# Designing a nanobody against VPS13D

The target is human intermembrane lipid transfer protein VPS13D.

Target sequence: LKIFISAPYWLINKTGLPLIFRQDNAKTDAAGQFEEHELARSLSPLLFCYADKEQPNLCTMRIGRGIHPEGMPGWCQGFSLDGGSGVRALKVIQQGNRPGLIYNIGIDVKKGRGRYIDTCMVIFAPRYLLDNKSSHKLAFAQREFARGQGTANPEGYISTLPGSSVVFHWPRNDYDQLLCVRLMDVPNCIWSGGFEVNKNNSFHINMRDTLGKCFFLRVEITLRGATYRISFSDTDQLPPPFRIDNFSKVPVVFTQHGVAEPRLRTEVKPMTSLDYAWDEPTL

Starting nanobody, numbered sequentially rather than by an antibody scheme: EVQLVESGGGLVQPGGSLRLSCAASGFTFSSYWMSWVRQAPGKGLEWVANIKQDGSEKYYVDSVKGRFTISRDNAKKSLYLQMNSLRAEDTAVYYCARETIKYSPWGFTYEYDHRGQGTLVTVSS

Predicted complex (target, then binder):
Amino acid sequence: LKIFISAPYWLINKTGLPLIFRQDNAKTDAAGQFEEHELARSLSPLLFCYADKEQPNLCTMRIGRGIHPEGMPGWCQGFSLDGGSGVRALKVIQQGNRPGLIYNIGIDVKKGRGRYIDTCMVIFAPRYLLDNKSSHKLAFAQREFARGQGTANPEGYISTLPGSSVVFHWPRNDYDQLLCVRLMDVPNCIWSGGFEVNKNNSFHINMRDTLGKCFFLRVEITLRGATYRISFSDTDQLPPPFRIDNFSKVPVVFTQHGVAEPRLRTEVKPMTSLDYAWDEPTL
Amino acid sequence: EVQLVESGGGLVQPGGSLRLSCAASGFTFSSYWMSWVRQAPGKGLEWVANIKQDGSEKYYVDSVKGRFTISRDNAKKSLYLQMNSLRAEDTAVYYCARETIKYSPWGFTYEYDHRGQGTLVTVSS
Repeated sequence: LKIFISAPYWLINKTGLPLIFRQDNAKTDAAGQFEEHELARSLSPLLFCYADKEQPNLCTMRIGRGIHPEGMPGWCQGFSLDGGSGVRALKVIQQGNRPGLIYNIGIDVKKGRGRYIDTCMVIFAPRYLLDNKSSHKLAFAQREFARGQGTANPEGYISTLPGSSVVFHWPRNDYDQLLCVRLMDVPNCIWSGGFEVNKNNSFHINMRDTLGKCFFLRVEITLRGATYRISFSDTDQLPPPFRIDNFSKVPVVFTQHGVAEPRLRTEVKPMTSLDYAWDEPTL
Repeated sequence: EVQLVESGGGLVQPGGSLRLSCAASGFTFSSYWMSWVRQAPGKGLEWVANIKQDGSEKYYVDSVKGRFTISRDNAKKSLYLQMNSLRAEDTAVYYCARETIKYSPWGFTYEYDHRGQGTLVTVSS
């Protein structure tokens, strides 16, 4: 006879959001959750076990009801607490707000240490963190919401001061998950082309003002635990990947292939050089 | 100087039809999702429908699905609501509204940053 004893799970909420957990398809929420857990994130780990033996060993979660009192938070697709890292979209349906609000939550499973070796620690954190290491105030938006010149609404984007960071959640799952950035301290700076943030990567991003002048940021994307940290820095130590030299006595105008927007044309004056990075990095 | 001007409301019998229009000016109309919202007497605002910038996506509150059709003409900077099979419960002032996203530390919300004066629809025997 061999007896197997598994350690309980400790669910650690580092999202900044109220979260409620249950075993997937169970009739009741996990024990140890109270009205305060509907209102704000818990600072204490939740001790979790799969109590319903008639259901698979999958966990699910939702946003607490207190953050959107008239909203209908939904349970996410079930996930294994014994798996590796992952991500879930938590949705809140609101009257007059379709398709609903979305929160992107990263999941990182770690085995316990020392006297807790038989315990799995499951860390929940925001999936995306925008980390502004540049000298500029930056604005960010999903590309679908960054396109128009008429996005003059100051709340239509999220922003960071130099040296600060903010959590980001995709407003829509049904649009391309492409992020755009612009400099807020440069008058007339226009949104960058969209770029991916869901994999480790390093690149330069090009932004322009209305006169066509290019501005660059270095972007570094690293998965750290449950969270992609998307860092933006000045380019004085890492210049853009291209330099265009005009050795002629006439101005030269070029454009990225496949980009029809006239403001994205680039002029290189006679006998000068300029740095360049793609205006539309996904093309 | 964003302006939204609704028209096309009136008195109609149950089962009838009306077509609401909204003329937009003062902004790049083709860059925004647009909505119809309504306010019944003594009630709060109710979202009715919205439509993507290019018209390719449309969403409706359940109570009007199959009866109402939202559309837009970006060349004419106009938003429309075709209302068929009208019921007494559709009686309301209908507003054309421009949608935006408002971010906060807790995520985002959809909001209406501009709305017109409204047009009254009365469905009565």

All structures and binding changes here come from computer predictions, not measurements.

## Design 1

Problem: The starting nanobody has no reliable modelled placement, so its contacts are unknown. Would it bind better or worse after editing Asn50 to Trp, Phe108 to Val and Asp113 to Gln?

Solution: Neither; predicted binding is equally poor. There is still no dependable interface to interpret, and the starting sequence remains the working design.

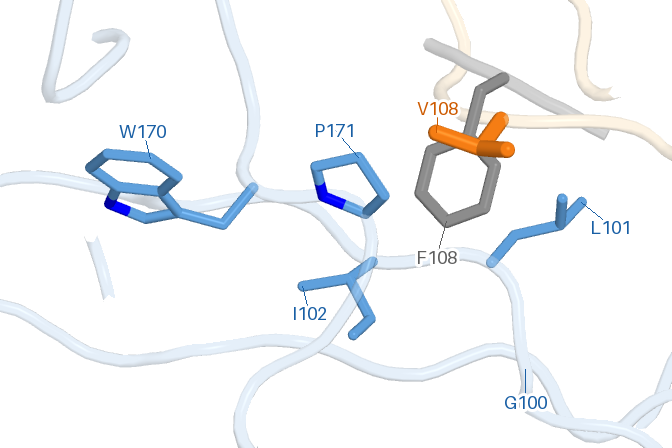
Phe108 to Val, with the old side chain gray, the new one orange and target residues, including Leu101, Trp170 and Pro171, blue. These views use one predicted model apiece and draw its polar contacts as dashes; some don't hold up in repeat predictions, and the text doesn't count them.

## Design 2

Problem: Still without contacts to go on, is editing Tyr32 to His in CDR1, Asn50 to Thr in CDR2 and Ile101 to Tyr in CDR3 an upgrade?

Solution: Yes, a large predicted upgrade, and this becomes the working design. His32 rests against target Pro154, Thr50 grazes target Arg98, and Tyr101 meets target Phe145. This packing may help seat the loops, though no single edit can take the credit.

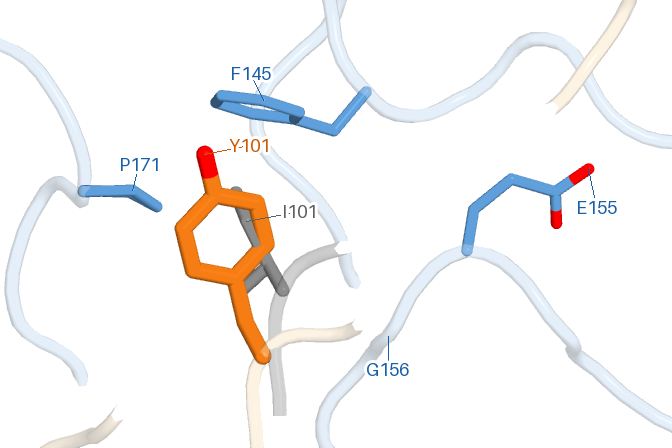
Ile101 to Tyr beside target Phe145, Glu155, Gly156 and Pro171.

## Design 3

Problem: Binder Gln53 brushes target Glu144 and Arg147, Tyr101 lies against target Phe145, and CDR3's Tyr110 covers target Arg98 and Leu101. Which way does affinity move with Gln53 to Tyr, Tyr101 to Ile and Tyr110 to Trp?

Solution: Predicted affinity stays about level, so the edits are dropped. Tyr53 hydrogen-bonds to target Glu144 and Arg147, Ile101 touches target Phe145 and Pro171, and Trp110 shifts to target Phe145. Gains and losses may cancel.

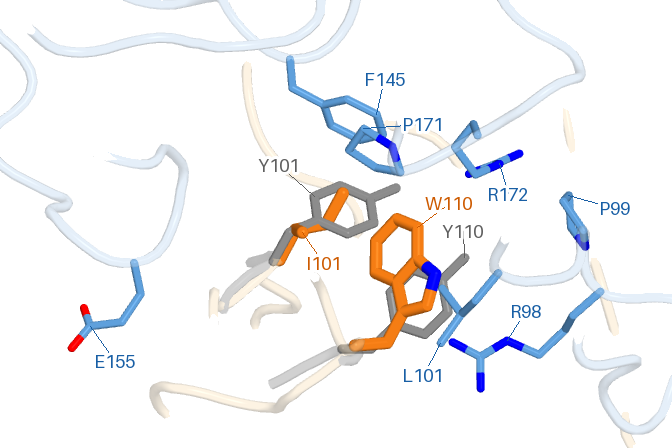
Tyr110 to Trp and Tyr101 to Ile near target Arg98, Phe145 and Pro171.

## Design 4

Problem: In CDR2, Thr50 lightly touches target Arg98, while Glu57 forms a salt bridge with target Arg172 and a hydrogen bond with target Tyr175. Could you say whether Thr50 to Gln with Glu57 to Asn is favourable?

Solution: No, it is predicted to be strongly unfavourable, leaving no credible placement. Neutral Asn cannot keep the salt bridge, a plausible cause, although the longer Gln may also fit badly.

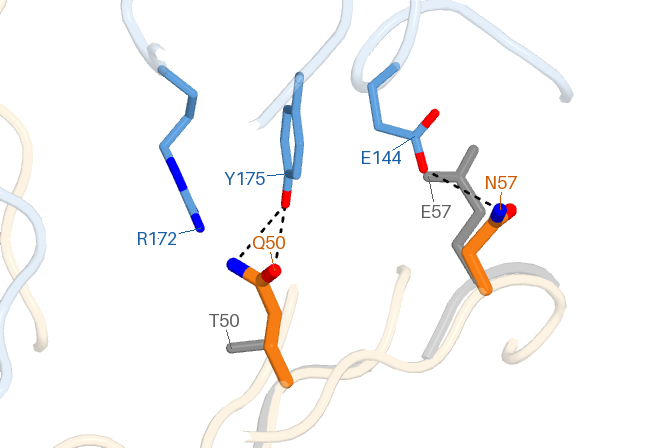
Glu57 to Asn and Thr50 to Gln near target Glu144, Arg172 and Tyr175, with the old binder overlaid on the new pose.

## Design 5

Problem: Binder Lys58 has no steady partner, CDR3's Tyr103 lies on target Tyr157, Ile158 and Phe168, and Tyr110 meets target Arg98 and Leu101. Judge Lys58 to Ser, Tyr103 to Ile and Tyr110 to Met: does binding drop?

Solution: Yes, predicted binding drops sharply, and the placement becomes uncertain. Removing both aromatic rings probably costs broad packing surfaces. Design 2 remains the working design.

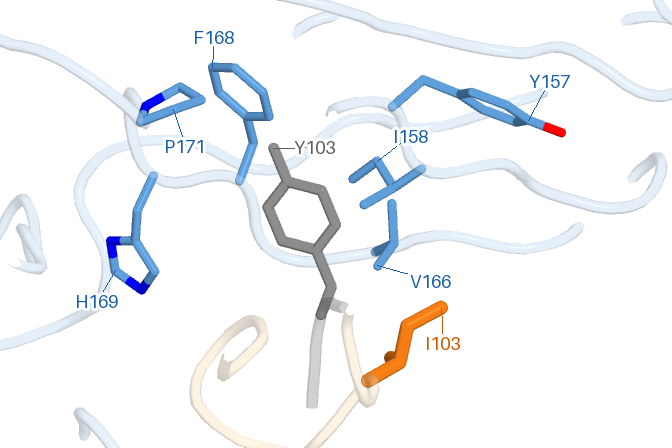
Tyr103 to Ile among target Tyr157, Ile158, Phe168 and His169.

## Design 6

Problem: Binder Gln53 still skims target Glu144 and Arg147, Tyr101 contacts target Phe145, and Tyr110 contacts target Arg98 and Leu101. How should Gln53 to Tyr, Tyr101 to Leu and Tyr110 to Trp together rank against the working design?

Solution: Above it in predicted binding, so all are carried forward. Tyr53 hydrogen-bonds to target Glu144, and Trp110 meets target Phe145. Binder Leu101 nestles against target Phe145, Gly156 and Pro171, making a backbone-to-backbone hydrogen bond with that glycine. Only Leu in place of Ile separates this from design 3; branching farther from the backbone may let the loop approach more closely.

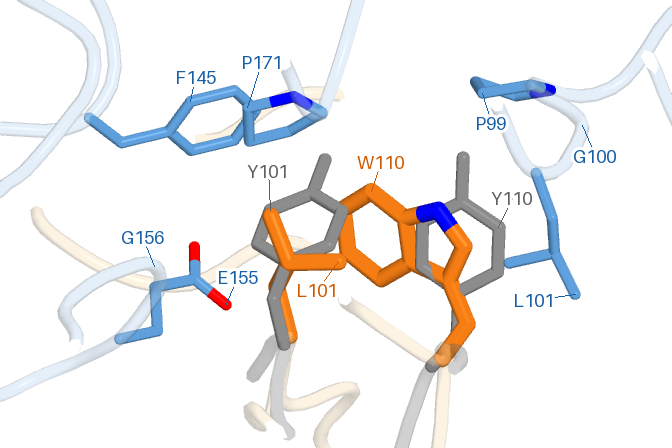
Tyr101 to Leu and Tyr110 to Trp near target Phe145, Gly156 and Pro171.

## Design 7

Problem: CDR3's Lys102 and Ser104 make no lasting target contact. Would the binder bind better or worse after Lys102 to Glu and Ser104 to Thr?

Solution: Much worse, the prediction suggests, with no trustworthy placement. Direct contacts do not explain this, though the charge reversal might disturb the loop. Design 6 is kept.

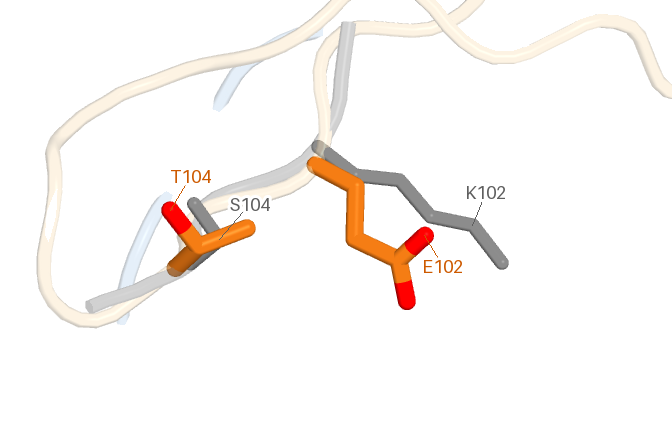
Lys102 to Glu and Ser104 to Thr, with no target residue near enough to draw.

## Design 8

Problem: Binder Tyr53 engages target Glu144 and Arg147, and Trp110 touches target Phe145. CDR3's Phe108 sits against target Gly156, Tyr157, Phe168 and Pro171. Is combining Tyr53 to His, Phe108 to Tyr and Trp110 to Tyr an upgrade?

Solution: No, it is a predicted sideways move and is not kept. His53 hydrogen-bonds to target Arg147 but loses Glu144. Tyr108 meets target Ile158, His169 and Pro171, while Tyr110 returns to target Arg98 and Leu101. These exchanges may balance out.

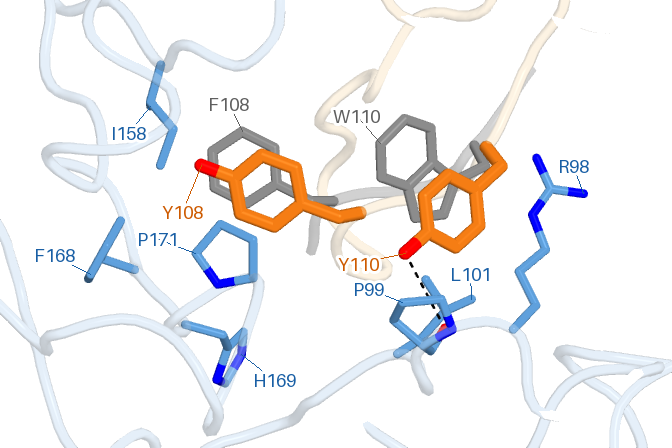
Phe108 to Tyr and Trp110 to Tyr near target Arg98, Ile158 and His169.

## Design 9

Problem: Binder Tyr53 hydrogen-bonds to target Glu144 and leans on Arg147, while binder Ser104 lacks a regular partner. Which way does affinity move with Tyr53 to His and Ser104 to Thr?

Solution: Computed affinity hardly moves, and design 6 stays. His53 retains packing against target Arg147, and Thr104 finds no steady contact. Since Thr104 is tolerated here, Glu102 is the likelier culprit in design 7.

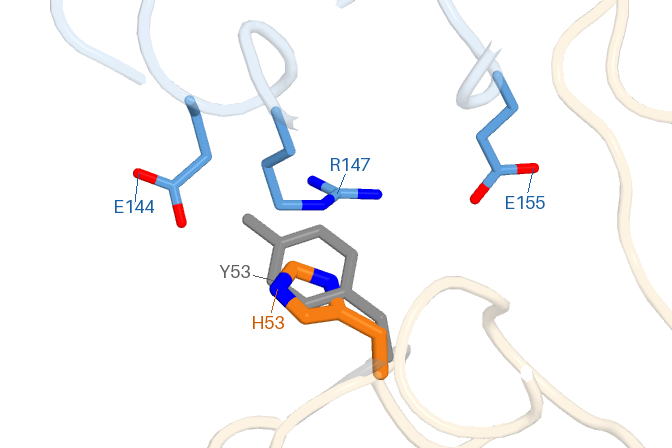
Tyr53 to His beside target Glu144, Arg147 and Glu155.

## Design 10

Problem: Binder Tyr53 contacts target Glu144 and Arg147, and Trp110 contacts target Phe145. Could you say whether reverting Tyr53 to Gln and Trp110 to Tyr is favourable?

Solution: It is predicted to be neutral, leaving the working design unchanged. Gln53 just reaches target Arg147, and Tyr110 rests on target Arg98. This is design 2 with only Leu101 substituted, supporting that leucine as the source of design 6's gain.

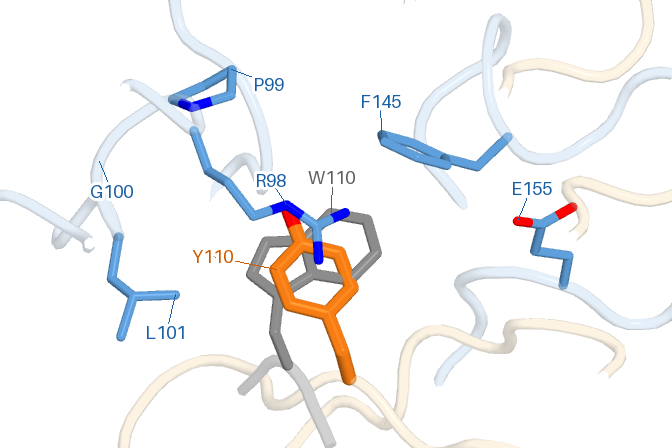
Trp110 to Tyr near target Arg98, Leu101 and Phe145.

## Design 11

Problem: Binder Phe108 touches target Gly156, Tyr157, Phe168 and Pro171, with Trp110 on target Phe145. Judge Phe108 to Tyr with Trp110 to Tyr: does binding drop?

Solution: No, predicted binding climbs, giving a new working design. Tyr108 lies against target Leu101 and His169. Its hydroxyl hydrogen-bonds to that histidine's backbone, and its own backbone bonds to target Tyr103. Tyr110 spans target Gln94, Arg98 and Leu101.

The new hydrogen bonds may contribute, but context matters: design 8 differs only in having His53 and shows no gain.

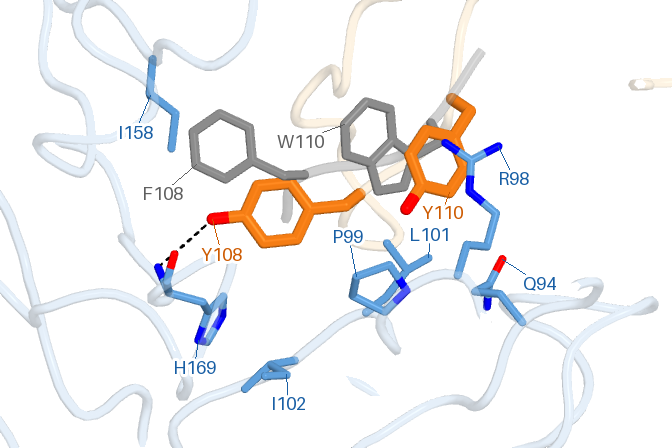
Phe108 to Tyr and Trp110 to Tyr among target Gln94, Arg98, Leu101 and His169.

## Design 12

Problem: CDR1's Phe27 has no consistent target contact. Tyr108 engages target Leu101, Tyr103 and His169, and Tyr110 covers target Gln94, Arg98 and Leu101. How should Phe27 to Ser, Tyr108 to Phe and Tyr110 to Trp together rank against the working design?

Solution: Below it in predicted binding. Phe108 returns to target Gly156, Tyr157, Phe168 and Pro171 without the hydrogen bonds, and Trp110 touches target Pro99. Undoing design 11 probably explains the decline, though Ser27 could contribute.

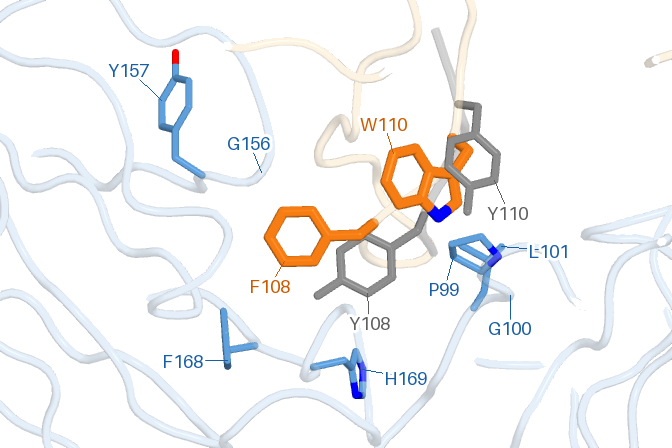
Tyr108 to Phe and Tyr110 to Trp near target Pro99, Tyr157 and Phe168.

## Design 13

Problem: In CDR3, Glu99 forms a salt bridge with target Arg98, Tyr103 covers target Ile158, Val167 and His169, and Tyr108 hydrogen-bonds to target Tyr103 and His169. Would binding be better or worse after Glu99 to His, Tyr103 to Val and Tyr108 to Ser?

Solution: Far worse, by prediction, with no convincing placement. Losing a charge pair and two rings likely removes too much support, although their shares cannot be separated. Design 11 is kept.

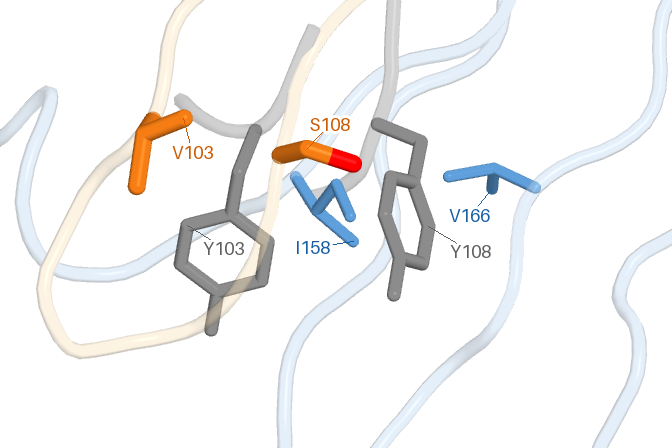
Tyr108 to Ser and Tyr103 to Val near target Ile158 and Val166, with the old binder overlaid on the new pose.

## Design 14

Problem: CDR1's Trp33 rests against target Phe145. Is Trp33 to Tyr an upgrade?

Solution: No, it is a sideways move in modelled binding and is not adopted. Tyr33 keeps that packing and adds hydrogen bonds to target Glu155 and Tyr175. However, binder Glu99 now sits near the similarly charged target Glu155, and Tyr108 loses target His169, perhaps offsetting the gains.

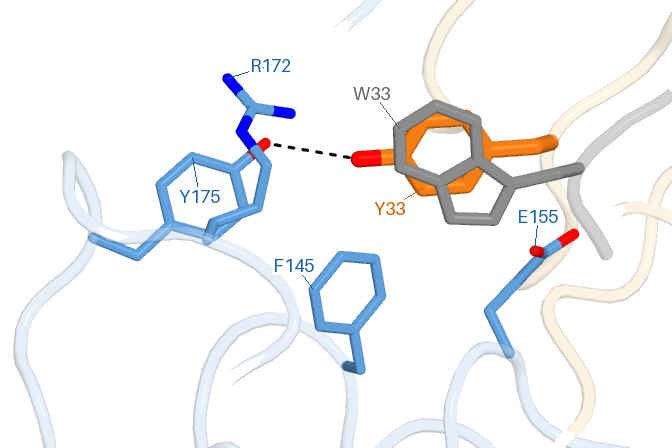
Trp33 to Tyr beside target Phe145, Glu155, Arg172 and Tyr175.

## What the target wants

The best overall is design 11: EVQLVESGGGLVQPGGSLRLSCAASGFTFSSHWMSWVRQAPGKGLEWVATIKYDGSEKYYVDSVKGRFTISRDNAKKSLYLQMNSLRAEDTAVYYCARETLKYSPWGYTYEYDHRGQGTLVTVSS

It carries Tyr32 to His, Asn50 to Thr, Gln53 to Tyr, Ile101 to Leu and Phe108 to Tyr. Predicted binding is far better than at the start, with moderate confidence in the interface.

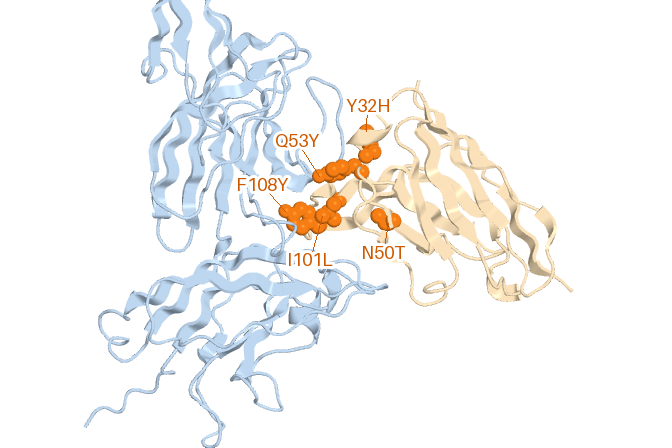
The final complex, with the target pale blue, the binder pale orange and side chains that differ from the start as orange spheres.

In CDR3, the predictions favour leucine at 101 and aromatic rings at 103, 108 and 110. Binder Tyr103 covers target strand residues Ile158 and Val167, Tyr108 bonds to the backbone of target His169, and Tyr110 lies over target Arg98 and Leu101. The Tyr108 and Tyr110 pair does best alongside Tyr53, which bonds to target Glu144 and Arg147. Binder position 33 accepts either Trp or Tyr against target Phe145.

The predictions also favour keeping acidic side chains at binder positions 57 and 99, opposite target Arg172 and Arg98. They disfavour removing those charges, replacing the CDR3 tyrosines with nonaromatic residues, or making binder Lys102 acidic, although each warning rests on edits made in combination.